Tuning a nanobody against an archaeal cyclophilin-like protein

The target is a cyclophilin TM1367-like domain-containing protein from a Thermoprotei archaeon, and the sequence used may be just one domain of it.

Target sequence: MVESFISIAFYHKDEEIARGYLRRSIAPLTITKIIDNMPIQGRIFFLGNIAYVILDKTFPPENSVRELKEGDIFYWPLGKGFGIALKTHIFRYKVNLLGKITEGLERIAQLKKGSLITIVKTERLSENS

Starting nanobody (VHH): QVQLQESGGGLVQAGGSLRLSCAASGSSIIHYDAGWYRQAPGKQRELVAAITSFGSTTYANSVKGRFTISRDNAANTVYLQMNSLKPEDTAVYYCNVQRTLRTGLTLSYWGQGTQVTVSS

Predicted structure:
């Protein structure tokens, strides 16, 4: 079984402020639907150690966890949120783990509440064609 | 909109060093990821080294510890320092810069390449 990583980028205005990946094997239904709706645009909000954007669609629990590590990307079913753990965080309810921020977590953490961000699928430099 | 010009290639004896430069013009590459690729006769082109717009680097296993990619955003230039060169490093080296826009569109630009020949 082949692992499938999908690269994503986060934009504030026209500047790429962060990037990460989604790991399809851990939440394939959730991730497929999220990717199909990219670019995703929304305002970022903060709750404790969590940054999140509210999505139009809801997704059921899938490979759910309560503990998130710094930089984890997740979907929050009760809040309808596409979220990022800025630090280790334990939810009262389970969330769908999706992937990881690889660059720019601090830039996300420094965003002003309500800042408009855009999340897109990207291609990264990779081994040869 | 971005033009890339590689320089610094040439003939060098095994164990020697070369420094490749990739000068960009037309637009700033500060927001681009940059990479060096190489292609030897009869082989597929391969990524040698990459540096993101955030400064993170990646290397092919065959060059780790010998090659160093760097960038100077003020000079709009990307570098590849190649040390401890081996005959198997012989190839045409290409510079690439790549950026994904907020729309999801990917922009990618290539140089024309510079020959590196390592003699035994």
């Amino acid at each position: 079984m082949v692992e499938s990583f999908i690269s994503i980028a986060f934009y504030h205005k026209d500047e790429e402020i962060a990037r990460g990946y989604l790991r399809r094997s851990i939440a394939p239904l959730t991730i497929t639907k999220i990717i199909d709706n990219m670019p995703i645009q929304g305002r970022i909000f903060f709750l404790g150690n969590i940054a999140y954007v509210i999505l139009d669609k809801t997704f059921p629990p899938e490979n759910s966890v309560r503990e998130l590590k710094e930089g984890d990307i997740f979907y929050w079913p009760l809040g309808k949120g596409f979220g990022i753990a800025l630090k280790t965080h334990i939810f009262r309810y389970k969330v769908n783990l999706l992937g990881k921020i690889t660059e720019g977590l601090e830039r996300i953490a420094q965003l002003k509440k309500g800042s408009l961000i855009t999340i897109v699928k990207t291609e990264r430099l990779s081994e040869n064609s | 909109q971005v033009q890339l010009q590689e320089s610094g290639g040439g003939l060098v004896q095994a164990g020697g060093s070369l420094r490749l430069s990739c000068a960009a013009s037309g637009s700033s590459i500060i927001h681009y990821d940059a990479g060096w690729y190489r292609q030897a006769p009869g082989k597929q082109r391969e990524l040698v080294a990459a540096i993101t717009s955030f400064g993170s680097t990646t290397y092919a296993n065959s060059v780790k510890g010998r090659f160093t990619i760097s960038r100077d955003n003020a000079a709009n230039t990307v570098y590849l320092q190649m040390n401890s060169l081996k005959p198997e490093d012989t190839a045409v080296y290409y510079c690439n810069v790549q950026r994904t826009l907020r729309t999801g569109l990917t922009l990618s630009y290539w140089g024309q390449g510079t020959q590196v020949t390592v003699s035994s």

The site combines the target's strand residues Tyr11, Glu15 to Arg19, Glu103, Thr118 and Val120 with loop residues including Asp14, Gly104 and Thr122 to Ser126, plus helical Arg107. Numbering runs sequentially along each chain, without an antibody scheme. All structures and binding effects described here are computed, not measured. Each mutant is built on and compared with the working design, the best nanobody so far.

1. Thr100Asn/Leu101Ile alters CDR3, where Thr100 rests against target Thr122 and hydrogen-bonds through its backbone to target Tyr11, while Leu101 grazes target Tyr11 and Val120. The mutant ranks far lower and is dropped. It cannot be placed reliably on the target, leaving the cause unclear.

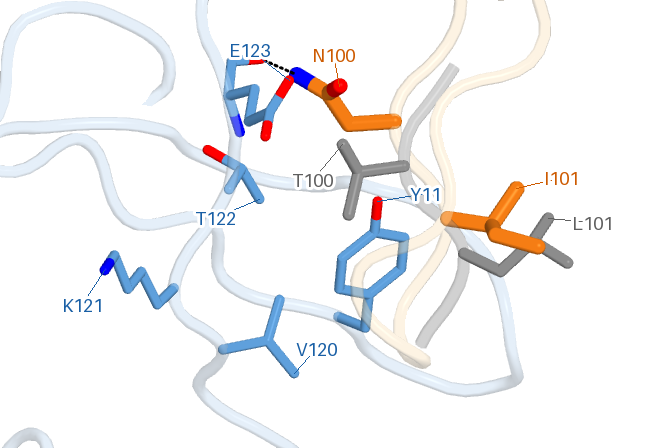
Thr100Asn/Leu101Ile, with old side chains gray, new ones orange and target residues, including Tyr11 and Thr122, blue. These views use one predicted model apiece and draw its polar contacts as dashes; only those that persist from model to model count as bonds in the text.

2. Ser53Thr/Leu107Tyr changes a CDR2 serine that brushes target Glu16 and Arg19, and a CDR3 leucine with no lasting target contact. Predicted affinity increases, and both mutations are kept. The new residues meet the target no differently, so contacts do not explain the gain.

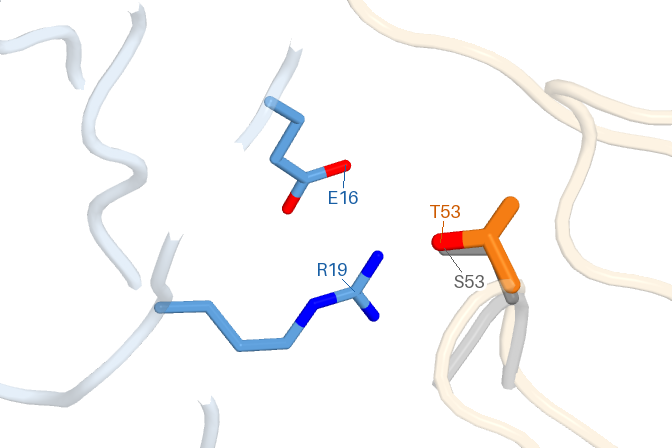
Ser53Thr beside target Glu16 and Arg19.

3. Thr53Val/Thr100Pro/Arg102Pro revisits lightly engaged position 53 and Thr100, beside target Tyr11 and Thr122. It also replaces Arg102, which lies against target Tyr11 and Thr118 and salt-bridges target Asp14. This mutant ranks higher and becomes the working design. Val53 stays peripheral, Pro100 adds contact with target Arg124, and Pro102 keeps the packing without the salt bridge. Binder Trp110 now reaches target Leu125. The prolines may stiffen CDR3 in a suitable shape, although no mutation is tested alone.

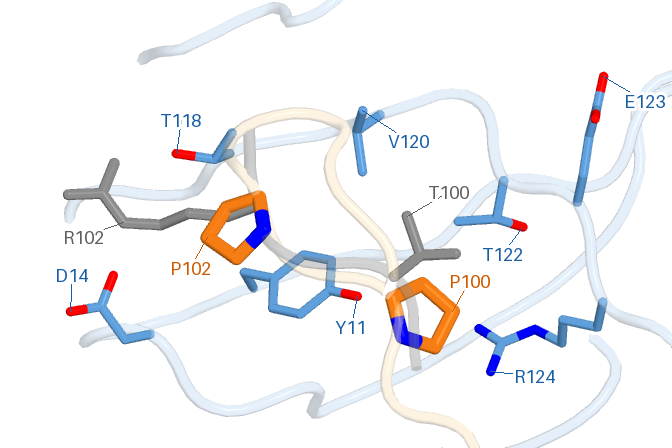
Arg102Pro and Thr100Pro near target Tyr11, Asp14, Thr118, Thr122 and Arg124.

4. Asn96Phe/Gln98Asp centres on target Leu125, which Asn96 skims and Gln98 holds through packing and a hydrogen bond to its backbone. Predicted affinity decreases sharply, and the pair is discarded. Phe96 finds no stable partner, and Asp98 only grazes target Arg124. Losing the grip on Leu125 is a likely cause.

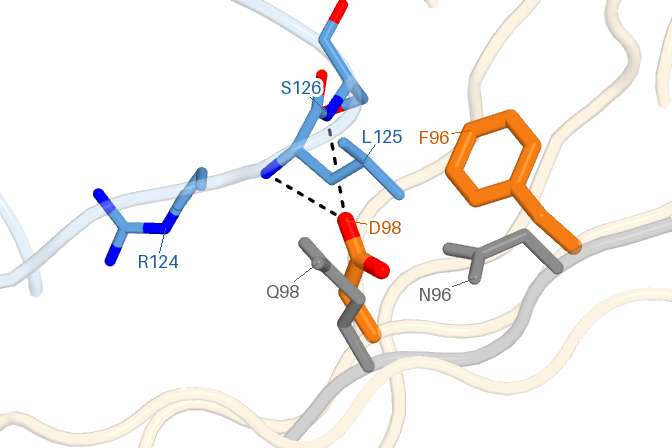
Gln98Asp and Asn96Phe by target Arg124, Leu125 and Ser126.

5. Asp33Glu/Thr106Tyr lengthens a CDR1 acid that salt-bridges target Arg19 and Arg124 near the like-charged target Glu16, and replaces a threonine that brushes target Glu123. The mutant ranks far worse and is set aside. No dependable binding mode emerges. Since the charge is conserved, side-chain reach may matter, though the tyrosine could also be responsible.

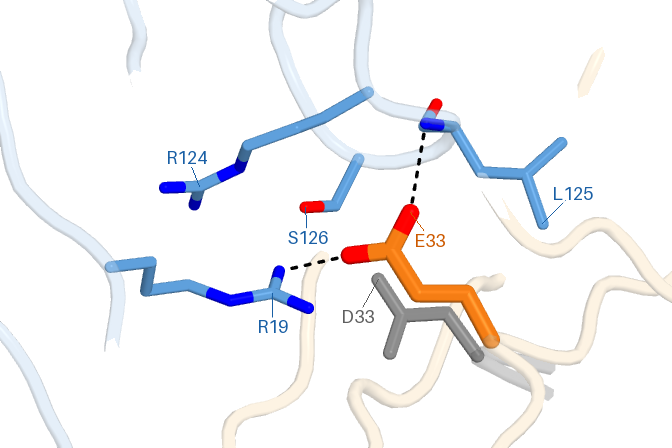
Asp33Glu with target Arg19, Arg124 and Leu125.

6. Val53Pro/Phe54Glu changes peripheral Val53 and the ring that spreads across target Glu16, Ile17, Ala18, Arg19 and Glu103. The pair is expected to hurt greatly and is not kept. The complex is uncertain, but an acid between target glutamates is plausibly repelled, and proline may distort CDR2.

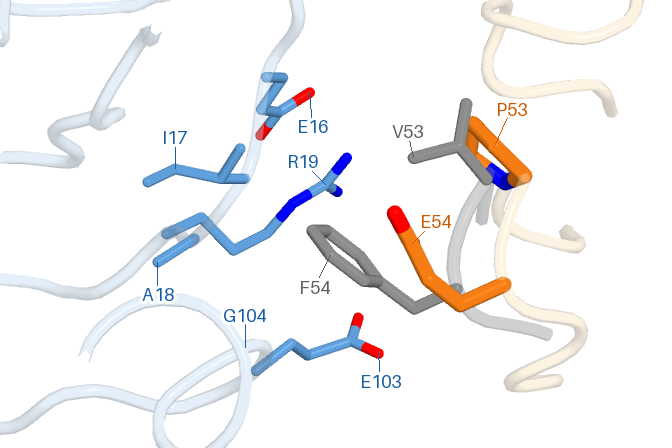
Phe54Glu and Val53Pro laid onto the earlier design's pose, near target Glu16 to Arg19 and Glu103.

7. Gln98Arg/Pro100Val replaces the glutamine holding target Leu125 and the proline against target Thr122 and Arg124. It ranks lower, so the working design stands. Arg98 merely brushes target Ser129, while Val100 keeps the bond to target Tyr11 but leaves Arg124. Binder Asp33 also loses its bridge to that arginine, suggesting a looser hold on this target loop.

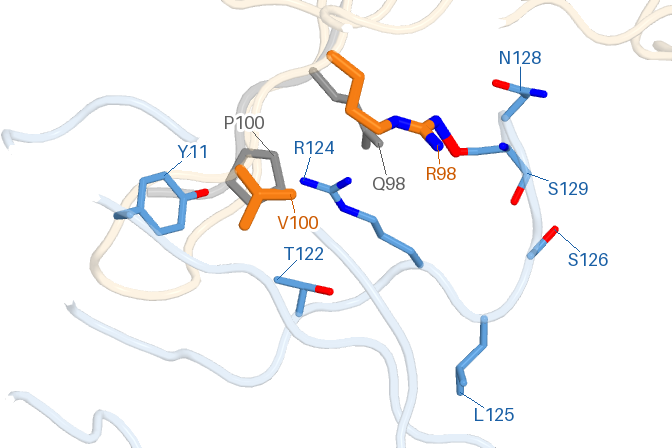
Pro100Val and Gln98Arg near target Tyr11, Arg124, Leu125 and Ser129.

8. Ile30Arg/Thr57Ala changes CDR1 and CDR2 residues that have no persistent target contact. The mutant ranks better, and both mutations carry forward. Neither new residue engages the target steadily at this stage. Longer-range attraction between arginine and the acidic site is one possible explanation.

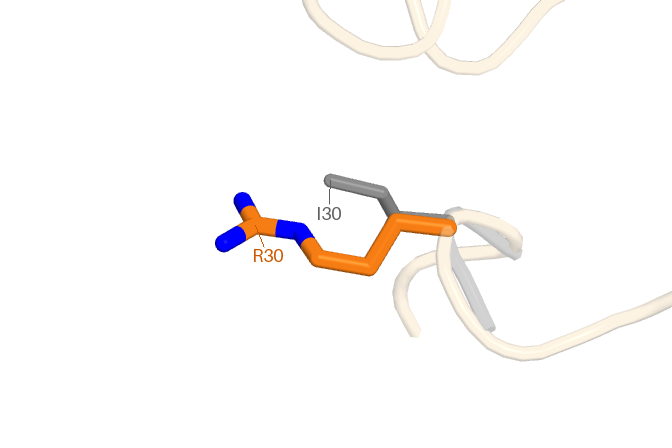
Ile30Arg, with no target residue close enough to draw.

9. Phe54Trp/Asn96Ser/Pro100Gln enlarges the ring over target Glu16 to Arg19, shortens a residue skimming target Leu125, and removes the proline beside target Arg124. Predicted affinity decreases greatly, and none is retained. Trp54 keeps most contacts but loses target Gly104, and Ser96 disengages. Gln100 trades Arg124 packing for hydrogen bonds to the target backbone at Lys121 and Glu123. These bonds may fail to offset a poorer ring fit or a more flexible loop.

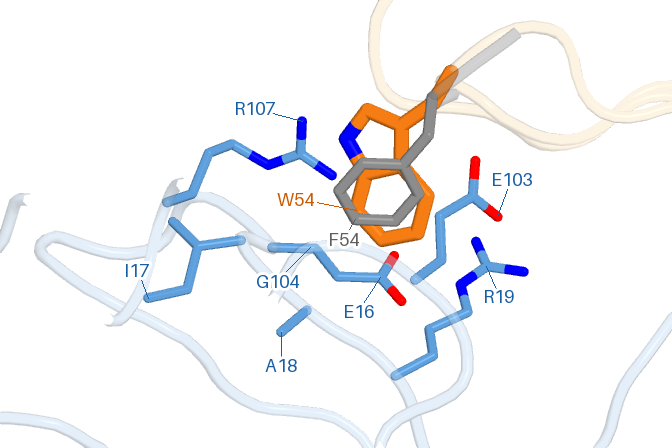
Phe54Trp over target Glu16 to Arg19, Glu103, Gly104 and Arg107.

10. Val53Ile/Gly104Tyr adds bulk where Val53 grazes target Glu16 and Arg19 and binder Gly104 grazes target Val120. The mutant ranks much lower and is dropped. Ile53 now presses on Glu16 and Tyr104 on target Lys121, but binder Phe54 loses Glu16 and binder Pro100 loses target Thr122. The larger side chains may displace more useful contacts.

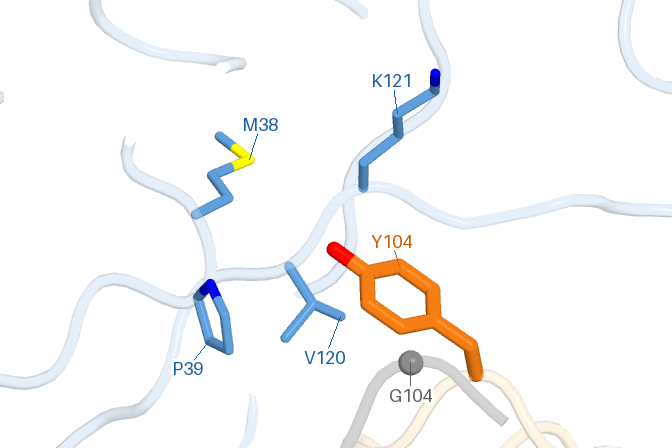
Gly104Tyr near target Pro39, Val120 and Lys121.

11. Gln98Leu/Pro102Val replaces the hydrogen-bond partner of target Leu125 and the proline against target Tyr11 and Thr118. This is expected to hurt, and the working design stays. Val102 keeps the same partners. Leu98 lies against target Arg124 and Leu125, but its side chain cannot hydrogen-bond, which probably contributes to the decline.

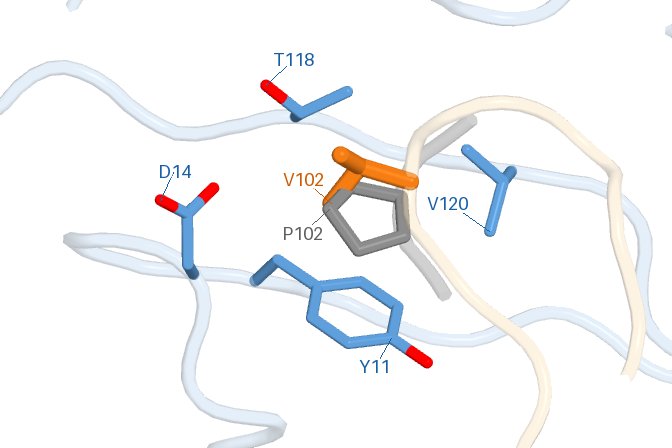
Pro102Val beside target Tyr11, Asp14, Thr118 and Val120.

12. His31Lys/Leu105Gly changes a CDR1 histidine resting on target Glu15 and a CDR3 leucine with no regular partner. Predicted affinity increases, making this the working design. Lys31 salt-bridges target Asp14 and Glu15, binder Arg99 gains a bridge to Asp14, and Gly105 stays unengaged. Better charge pairing with this acidic patch is the likely reason, though the glycine may contribute.

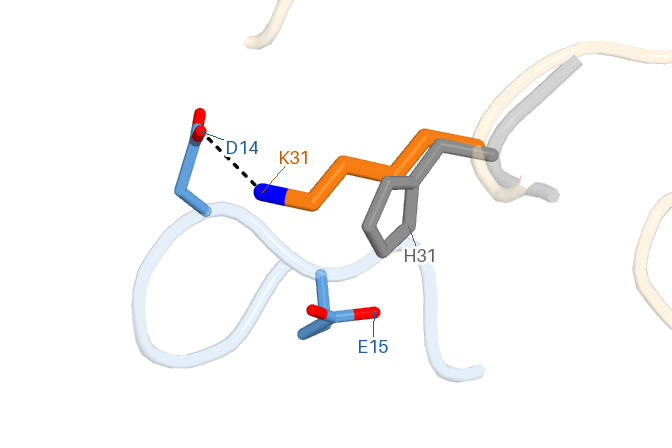
His31Lys beside target Asp14 and Glu15.

13. Asp33Glu/Phe54Met alters both the acid bridging target Arg19 and Arg124 and the ring covering the neighbouring target strand. The mutant ranks far lower and is discarded. Its placement is too uncertain for contacts to be read. Preserving charge and hydrophobicity may be insufficient when shape changes.

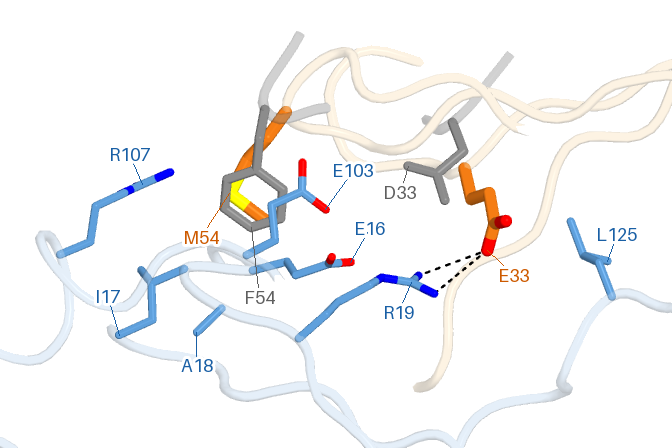
Phe54Met and Asp33Glu near target Glu16 to Arg19, Glu103 and Leu125.

14. Thr52Asn/Arg99His replaces a threonine that touches target Arg19 and hydrogen-bonds to target Glu103, and the arginine paired with target Asp14. Predicted affinity decreases steeply, so neither is kept. Asn52 retains the hydrogen bond but loses its packing against Glu103. His99 disengages, and binder Lys31 also loses Asp14, pointing to weaker charge pairing as a cause.

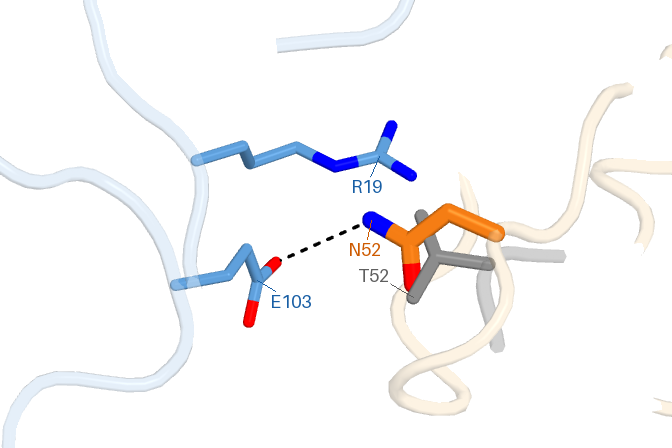
Thr52Asn with target Arg19 and Glu103.

15. Phe54Pro/Ser108Trp removes the ring over target Glu16 to Arg19 and enlarges a serine that skims target Leu125. It ranks much worse and is set aside. No trustworthy complex is obtained, but proline probably cannot cover the surface that phenylalanine does.

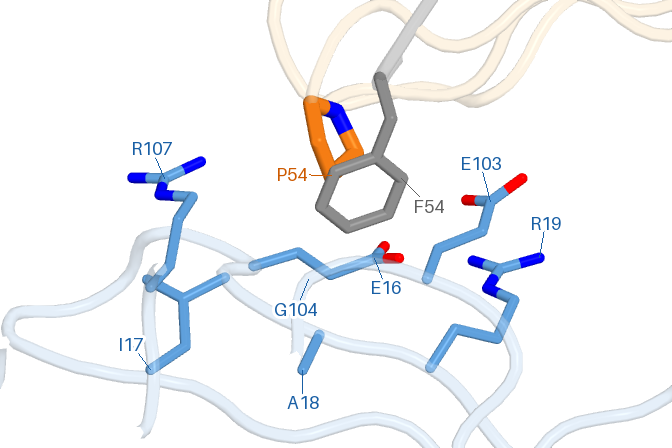
Phe54Pro by target Glu16 to Arg19, Glu103 and Arg107.

16. Asp33Thr/Leu101Thr/Pro102Ile changes the partner of target Arg19 and Arg124, a leucine grazing target Tyr11 and Val120, and the proline against target Tyr11 and Thr118. The combination is expected to hurt severely and is not adopted. The nanobody shifts: Thr33 hydrogen-bonds to Arg19 and touches target Leu125 but forms no salt bridges, while Thr101 and Ile102 leave Tyr11. Binder Gln98 loses Leu125, and binder Pro100 loses its hydrogen bond. Lost charge pairing and a reshaped CDR3 may share the blame.

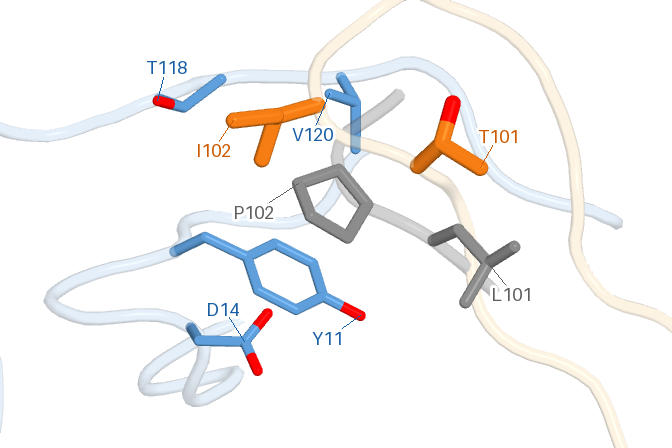
Pro102Ile and Leu101Thr near target Tyr11, Asp14, Thr118 and Val120.

The best design overall is mutant 12, which ranks far higher than the start and has a confidently predicted interface. It carries Ile30Arg/His31Lys/Ser53Val/Thr57Ala/Thr100Pro/Arg102Pro/Leu105Gly/Leu107Tyr.

Final sequence: QVQLQESGGGLVQAGGSLRLSCAASGSSIRKYDAGWYRQAPGKQRELVAAITVFGSATYANSVKGRFTISRDNAANTVYLQMNSLKPEDTAVYYCNVQRPLPTGGTYSYWGQGTQVTVSS

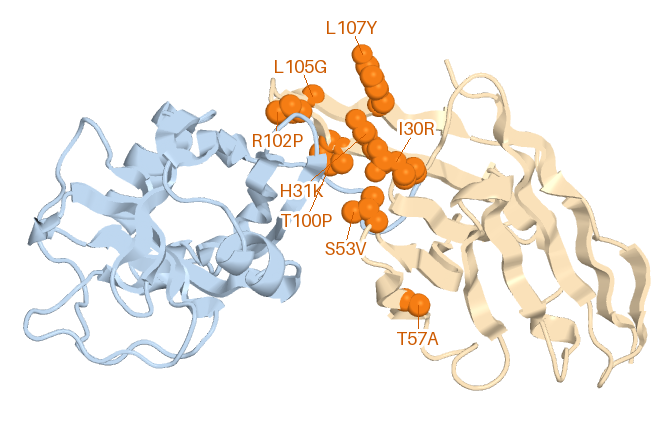
The final complex, with the target pale blue, the binder pale orange and side chains that differ from the start as orange spheres.

The predictions favor positive side chains facing target Asp14 and Glu15, supplied by binder Lys31, Arg99 and Arg30, which bridges to Glu15 in the final model. They also favor a short acid, binder Asp33, against target Arg19 and Arg124. In CDR2, Phe54 covers the target strand while Thr52 hydrogen-bonds to target Glu103. In CDR3, Gln98 bonds to the backbone of target Leu125, whose other partner is framework Trp110, and prolines at 100 and 102 sit around target Tyr11.

Because the mutations come in groups, these individual preferences remain inferences. Still, every mutant that replaces binder Asp33, Phe54 or Gln98 ranks lower, even with a similar residue, as does every mutant that removes one of those prolines. The predictions also discourage adding bulk at binder positions 53 and 104 together, where new contacts come at the expense of established ones.